A methionine on one helix of the target, a bacterial hemerythrin-like domain-containing protein, lies in the middle of the binding site. A largely hydrophobic patch spreads to one side of it, and a surface rich in charged residues to the other. The binder is a 71-residue minibinder with three helices.

Target sequence: MTTITEYMTGIHRRCDEILAELEVAVNDDDWDKATRLTANFLQAMEHHLTVEETILFPAFEQKTGMVGGPTMIMREEHKQMRDLFLQLQWALDGKSGGEFLDTTETLLVLMQQHNMKEEGILYPMSDEHLGPDAQQVLARMQKA

Starting design: MDETLKYLVEFAIEAGRSAAIVDKWVEVMNAFDEVEREAEADPNASSRESRERRAARWRSLYQESREVLEQ

Structure prediction before any mutation:
Amino acid sequence: MTTITEYMTGIHRRCDEILAELEVAVNDDDWDKATRLTANFLQAMEHHLTVEETILFPAFEQKTGMVGGPTMIMREEHKQMRDLFLQLQWALDGKSGGEFLDTTETLLVLMQQHNMKEEGILYPMSDEHLGPDAQQVLARMQKA
Amino acid sequence: MDETLKYLVEFAIEAGRSAAIVDKWVEVMNAFDEVEREAEADPNASSRESRERRAARWRSLYQESREVLEQ
């Protein structure tokens, strides 16, 4: 039986795979490929963050009563990520390789540290604390 | 260690997570910071080789963190 932790960790892996391909495309000065991969990356990331903010975090907060806890921290880091998404698009529009790669590096570090907190703490807590509700929440996230 | 991570670690331990596994996980997070500090001292940090080496190191540490949590 798939857990919230397993499903969401899989999405984290896929998003990092796109980011890695994007890094290569920009290092190769392949701006047509970089444009396609940036769109794919930003769409995947925005969808993932939105699913968390509209389905997972509210379910966790409602079940546990913790509004100012782990999910508040994750929401704040999502804001920082979205700022970097804008910077990434700006660098892409200008075909500014150095600025783009500085931005992907900052984003990579933020994403991986953020994802480690979710995979290590929040997602396992969600599987545990949601109990019988976890599978229904998972199904909703999968359909979104 | 990131203050946000510190708070979440304490919360996880209070919820019954193994302290030994959390301690090893924190060691991996500290190694993240070391890669950043090395880059700050590297006069060639913006070269492709240096950028790709750092990205590979961070991805390797991230994978290690998952393996620690699966113990």
């Amino acid at each position: 039986m798939t857990t919230i932790t397993e499903y969401m960790t899989g999405i984290h892996r896929r998003c990092d795979e796109i980011l890695a391909e994007l890094e290569v495309a920009v290092n190769d000065d392949d701006w047509d490929k970089a444009t396609r991969l940036t769109a794919n990356f930003l769409q995947a990331m925005e969808h993932h963050l939105t699913v968390e903010e509209t389905i997972l975090f509210p379910a966790f907060e409602q079940k546990t009563g913790m509004v100012g806890g782990p999910t508040m921290i994750m929401r704040e880091e999502h804001k920082q990520m979205r700022d970097l998404f804008l910077q990434l698009q700006w660098a892409l529009d200008g075909k500014s390789g150095g600025e783009f790669l500085d931005t992907t590096e900052t984003l990579l570090v933020l994403m991986q540290q953020h994802n480690m907190k979710e995979e290590g703490i929040l997602y396992p807590m969600s599987d545990e604390h949601l109990g019988p509700d976890a599978q229904q929440v998972l199904a909703r996230m999968q359909k979104a | 260690m990131d203050e946000t991570l510190k708070y979440l670690v304490e919360f996880a331990i209070e919820a019954g997570r193994s302290a030994a596994i959390v301690d090893k996980w924190v060691e991996v997070m500290n190694a993240f910071d070391e890669v950043e500090r090395e880059a700050e001292a590297d006069p060639n940090a913006s070269s492709r080789e240096s950028r790709e080496r750092r990205a590979a190191r961070w991805r390797s540490l991230y994978q290690e963190s998952r393996e620690v949590l699966e113990q």

Nothing here is measured: all structures and binding effects are computational predictions.

That methionine is target M116, where binder helices 2 and 3 meet the surface together. Binder helix 1 covers the patch formed by target P70, I73, I121 and M125, while helix 3 pairs its arginines with acidic target residues. Every substitution below is in the binder.

## Mutant 1: L8M

Under L8M, predicted binding is essentially unaffected. L8, on helix 1, rests against target P70, I73 and K117. The longer, more flexible methionine also reaches M74 and I121, but touching more residues brings no clear benefit here. The starting design remains the best so far.

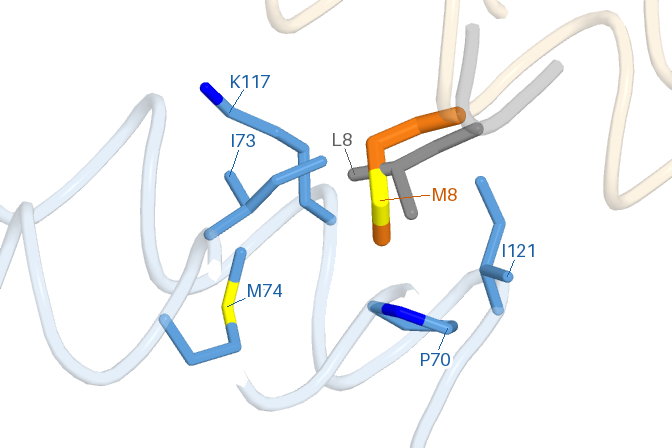
L8M is shown with the old side chain in gray, the new one in orange, and target P70, I73, M74, K117 and I121 in blue. Throughout, dashed lines are the polar contacts of just the one model drawn; only those that persist from model to model count as bonds in the text.

## Mutant 2: L8F+L69H

The predicted outcome of L8F+L69H is a gain in binding. F8 reaches the same target residues that methionine does, while H69 on helix 3 keeps the leucine's contact with target G120. Binder Y7, A15 and V28 pick up target P70, M125 and M116, respectively. Binder D2 loses both a salt bridge to target K117 and an unfavorable approach to E77.

A rigid ring may fill the patch better than a flexible chain, although neither substitution can be credited alone. Both are carried forward.

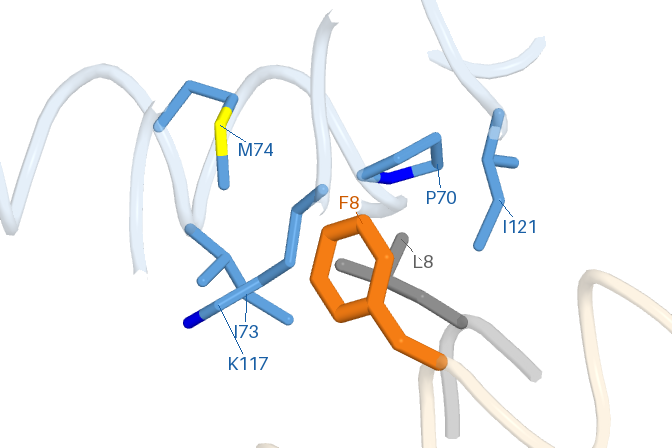
L8F is shown with target P70, I73, M74, K117 and I121.

## Mutant 3: F8W+F32S

Here's the takeaway for F8W+F32S: predicted binding holds steady. W8 keeps the neighbors of F8. On helix 2, serine trades the ring's contacts with target Q112, Q113 and M116 for a hydrogen bond to Q113. New contacts elsewhere, including a salt bridge from binder R66 to target D16, may compensate. Neither substitution is kept.

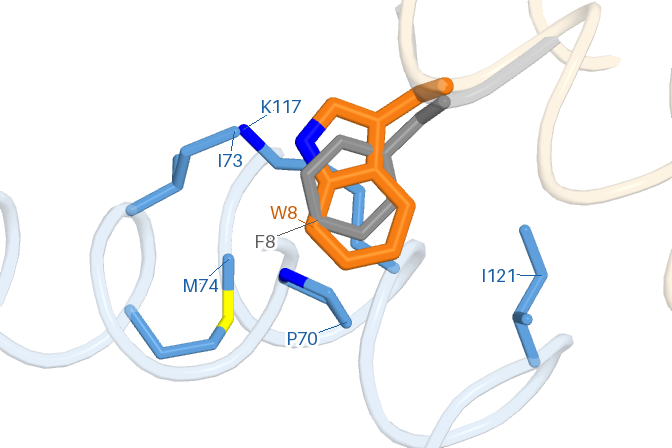
F8W is shown with target P70, I73, M74, K117 and I121.

## Mutant 4: W25F+W58Y

W25F+W58Y is predicted to be affinity-enhancing. F25, on helix 2, retains the tryptophan's contacts with target M116, K117 and I121. Y58, on helix 3, keeps target E105 and V109 and adds L108, and binder F32 now reaches V109. Smaller rings may let the helices settle more snugly, though the two effects cannot be separated. Both substitutions join the best design so far.

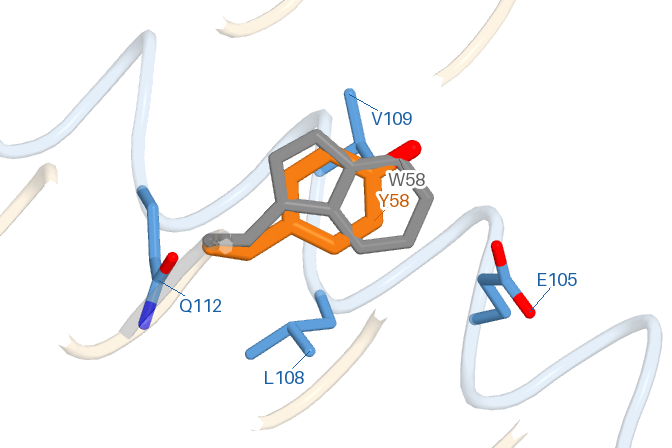
W58Y is shown with target E105, L108, V109 and Q112.

## Mutant 5: Q63A

Under Q63A, modelled binding is about the same. Q63, on helix 3, only grazes target R13, and alanine makes no lasting contact, so there is probably little to lose. Q63 stays.

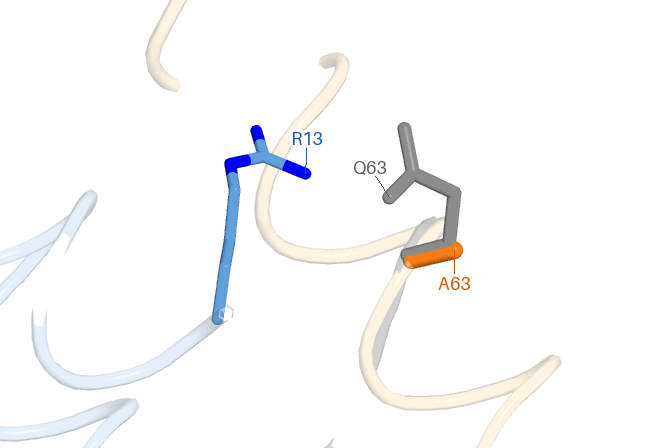
Q63A is shown with target R13.

## Mutant 6: Y7V+M29W

The computed outcome of Y7V+M29W is a loss of binding. Y7, on helix 1, spans target G69, P70 and I73, whereas the short valine reaches only I73. On helix 2, W29 keeps target Q113 and K117 but loses M116. Either loss of nonpolar contact could be responsible, and the pair is dropped.

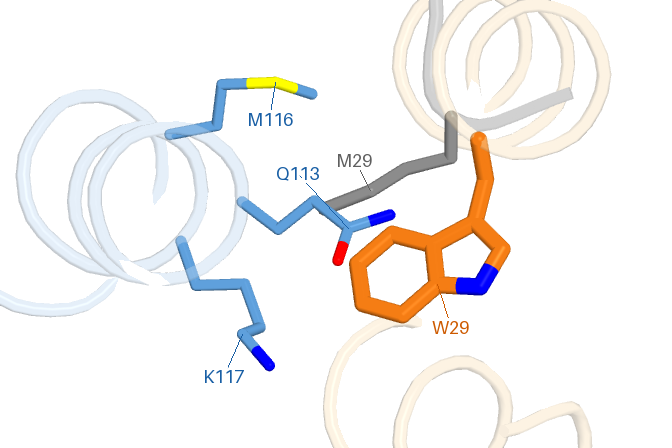
M29W is shown with target Q113, M116 and K117.

## Mutant 7: R48T

The takeaway for R48T is that predicted binding holds steady. R48, on helix 3, forms a salt bridge with target D28 and a hydrogen bond to the backbone of N27. Threonine merely brushes N27. Exposed polar pairs often contribute little because water competes for both partners, which may apply here. The substitution is not kept.

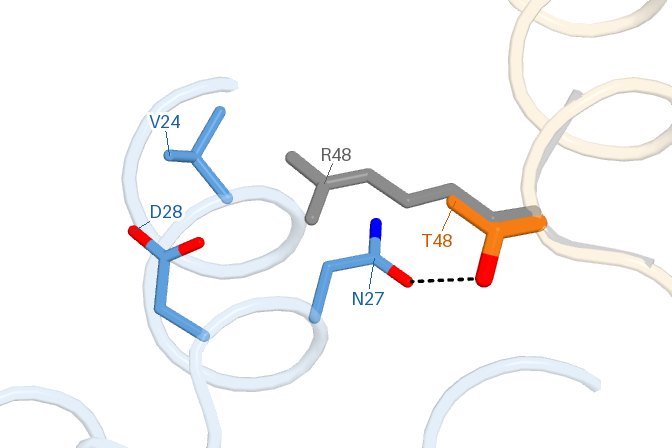
R48T is shown with target V24, N27 and D28.

## Mutant 8: R17L+F25E

The prediction classes R17L+F25E as affinity-reducing. Binder loop residue R17 hydrogen-bonds to the backbone of target G120, leans on P124 and pairs with E128; leucine touches only I121. E25 keeps target M116 but loses K117 and I121, and binder F32 also leaves M116.

A carboxylate is costly to strip of water against a nonpolar surface, but the missing arginine may matter too. Neither substitution is retained.

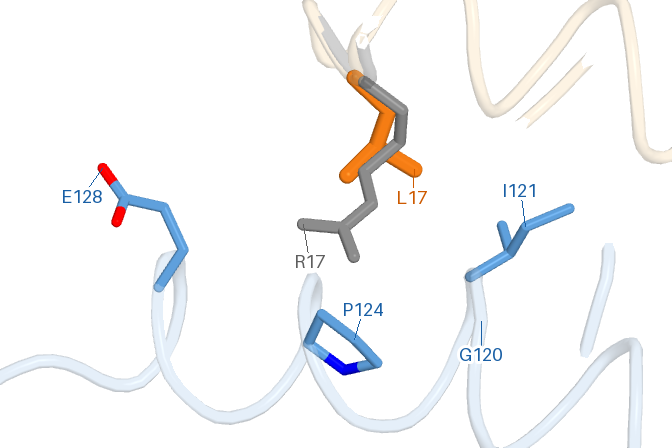
R17L is shown with target G120, I121, P124 and E128.

## Mutant 9: R48P

Under R48P, binding is expected to stay much the same. Like threonine, proline gives up the bonds to target N27 and D28 and just skims N27, further suggesting that those bonds are dispensable. The best design so far is unchanged.

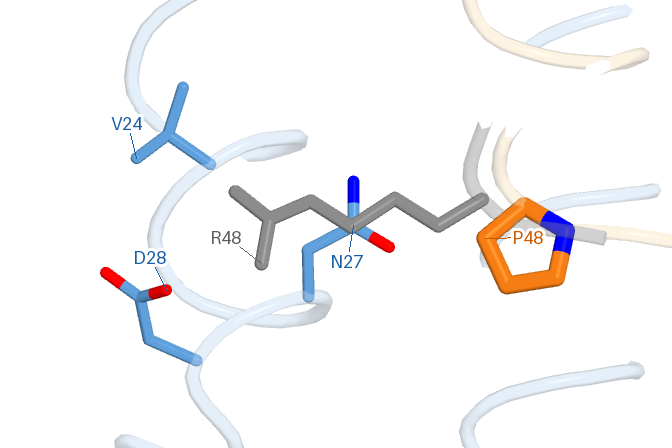
R48P is shown with target V24, N27 and D28.

## Mutant 10: E36L+S65Y

The outcome of E36L+S65Y is no real change in predicted binding. L36, on helix 2, firms up a glancing contact with target V109. Y65, on helix 3, stays against target M116, hydrogen-bonds to its backbone and reaches G120. Binder Y58 also gains a hydrogen bond to target E105.

However, binder F32 loses target M116, and binder Y62 loses its hydrogen bond to N115 and its packing against E119. The gains and losses may cancel, and the pair is set aside.

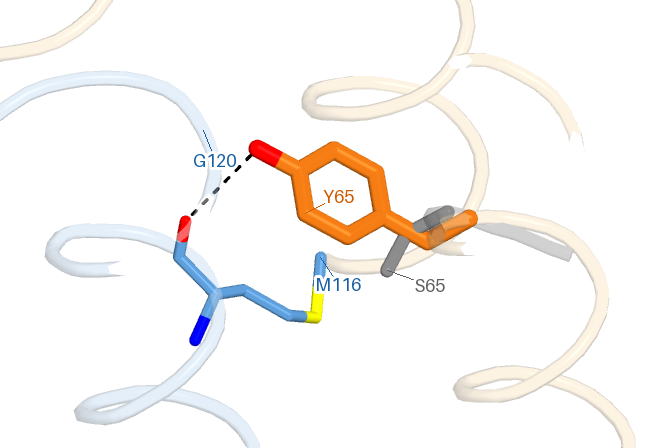
S65Y is shown with target M116 and G120.

## Mutant 11: D33H

For D33H, the takeaway is that computed binding holds steady. Both side chains at this helix 2 position make only marginal contact with target Q113, so removing the charge seems to matter little. D33 stays.

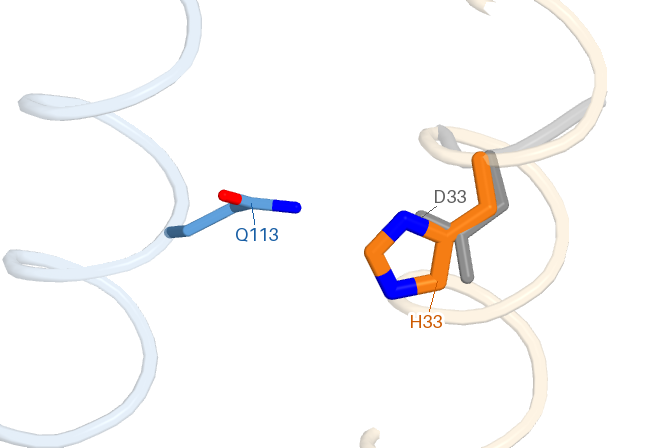
D33H is shown with target Q113.

## Mutant 12: F11H

F11H is predicted to be affinity-reducing. F11, on helix 1, nestles among target M66, P70, I121 and M125. Histidine retains only a faint contact with M66, and binder F32 loses target M116. The polar imidazole is probably a poor match for these nonpolar neighbors, and it is not kept.

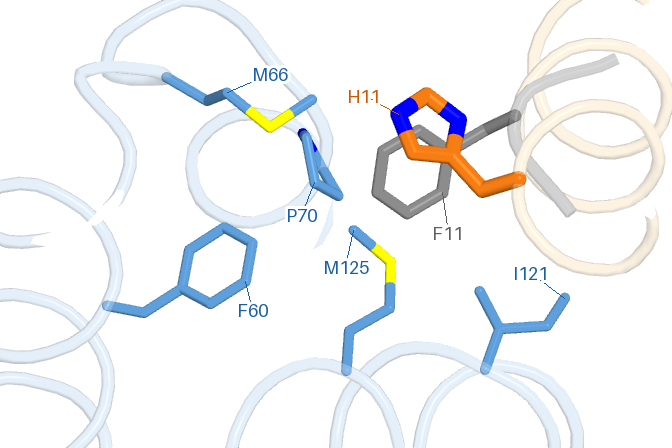
F11H is shown with target F60, M66, P70, I121 and M125.

## Mutant 13: F11L

Under F11L, predicted binding is better. Leucine holds target P70, I121 and M125 but gives up M66, and binder R17 loses its salt bridge to target E128. These losses do not explain the gain. Read alongside F11H, the result suggests that position 11 needs nonpolar character and a good fit more than a ring. F11L joins the best design so far.

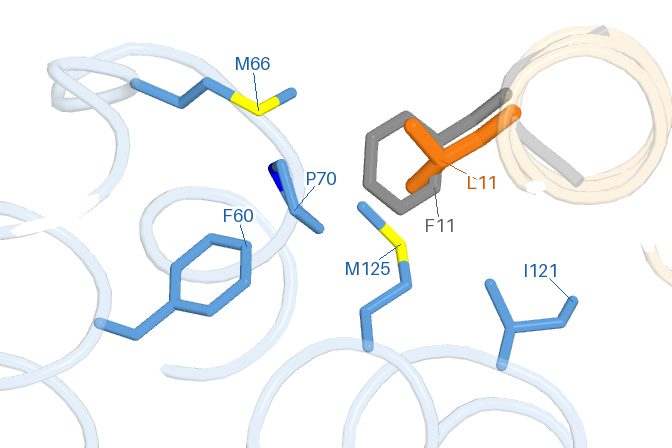
F11L is shown with target F60, M66, P70, I121 and M125.

## Mutant 14: F8W+F32Y

The modelled outcome of F8W+F32Y is no real change in binding. W8 again matches the contacts of F8. Y32 keeps target V109, Q112, Q113 and M116 and adds a hydrogen bond to Q112, which may simply replace one to water. Neither is carried forward.

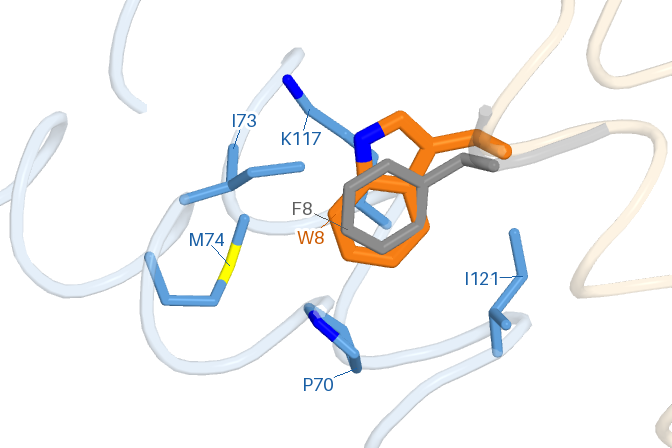
F8W is shown with target P70, I73, M74, K117 and I121.

## Mutant 15: F32I

Here's the takeaway for F32I: binding is expected to hold steady. Isoleucine keeps only target Q113. Meanwhile, binder E36 meets target V109, and binder Y58 gains a hydrogen bond to E105 and a backbone hydrogen bond with Q112. These neighbors may make up for the missing ring. F32 stays.

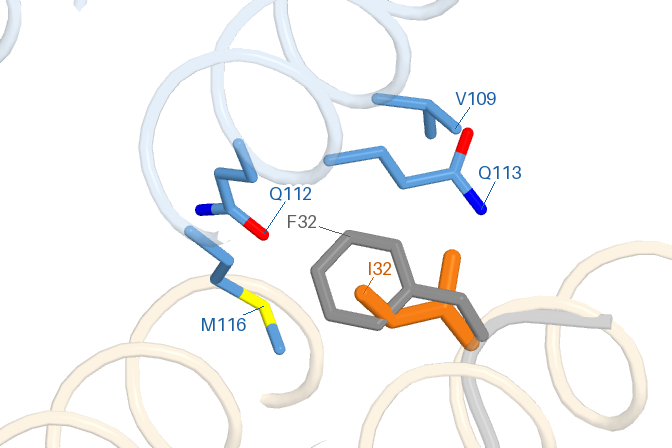
F32I is shown with target V109, Q112, Q113 and M116.

## Mutant 16: F32I+R48P

The prediction classes F32I+R48P as affinity-neutral, like each substitution alone. I32 again touches only target Q113, and P48 forfeits the bonds to N27 and D28. Binder D33, E36 and Y58 gain interactions with target Q113, V109 and E105, respectively, perhaps offsetting the losses. The pair is not kept.

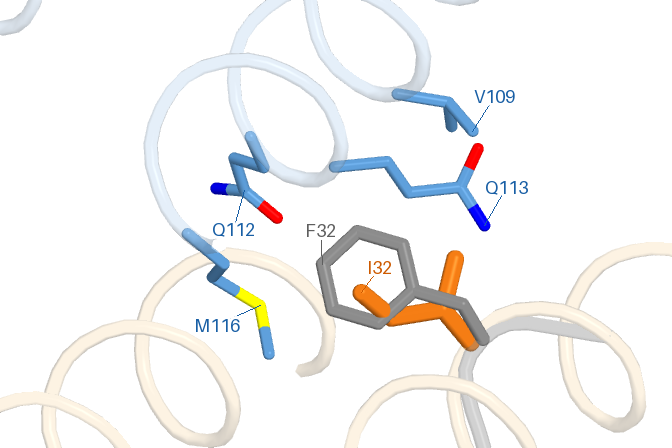
F32I is shown with target V109, Q112, Q113 and M116.

## Mutant 17: F8Q+A15S

Under F8Q+A15S, predicted binding is far worse. Q8 keeps target K117 but loses P70, I73, M74 and I121, while S15, also on helix 1, still touches M125. The losses spread: binder Y7 leaves target P70, binder L11 leaves M125, and binder R17 loses its hydrogen bond to G120, though it regains the E128 salt bridge.

A polar amide in the hydrophobic patch is the likelier cause, but a contribution from A15S cannot be excluded. Both are dropped.

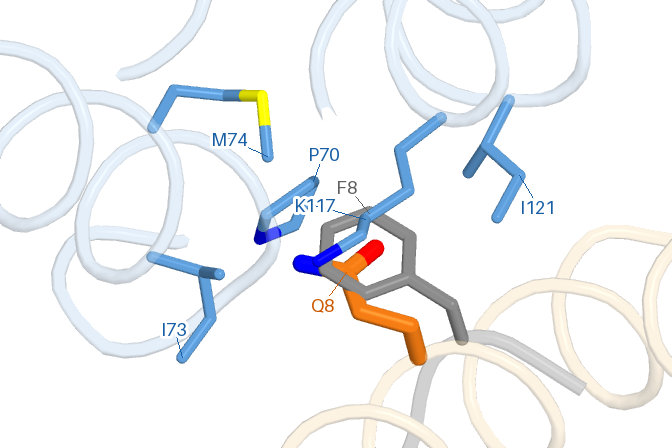
F8Q is shown with target P70, I73, M74, K117 and I121.

## What the target wants

The best design overall is mutant 13, which carries L8F+F11L+W25F+W58Y+L69H and is predicted to bind far better than the start.

Final design: MDETLKYFVELAIEAGRSAAIVDKFVEVMNAFDEVEREAEADPNASSRESRERRAARYRSLYQESREVHEQ

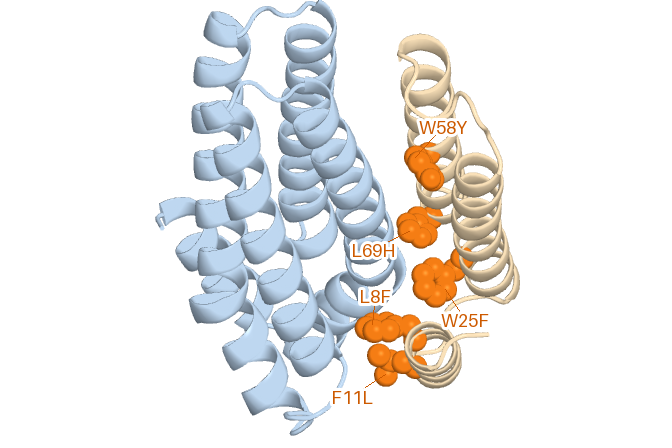
The final complex is shown with the target in pale blue, the binder in pale orange, and the side chains that differ from the start as orange spheres.

The predictions chiefly favor nonpolar coverage of target P70, I73, M74, I121 and M125. On the binder, that means a large hydrophobic residue such as phenylalanine at position 8, with tryptophan apparently tolerated, and leucine at 11, the only gain traced to a single substitution. Around target M116 and V109, they favor binder F25 and Y58 together over a pair of tryptophans. Binder Y7, M29 and the backbone-bonding R17 look worth keeping, though that evidence comes from paired substitutions, and the separate value of H69 is unknown.

Binder positions 32, 33, 48 and 63 tolerate the replacements tried, and added bulk at 36 and 65 brings no net predicted benefit. Above all, the predictions favor keeping polar or charged side chains out of positions 8, 11 and 25, where the binder faces the target's hydrophobic surface.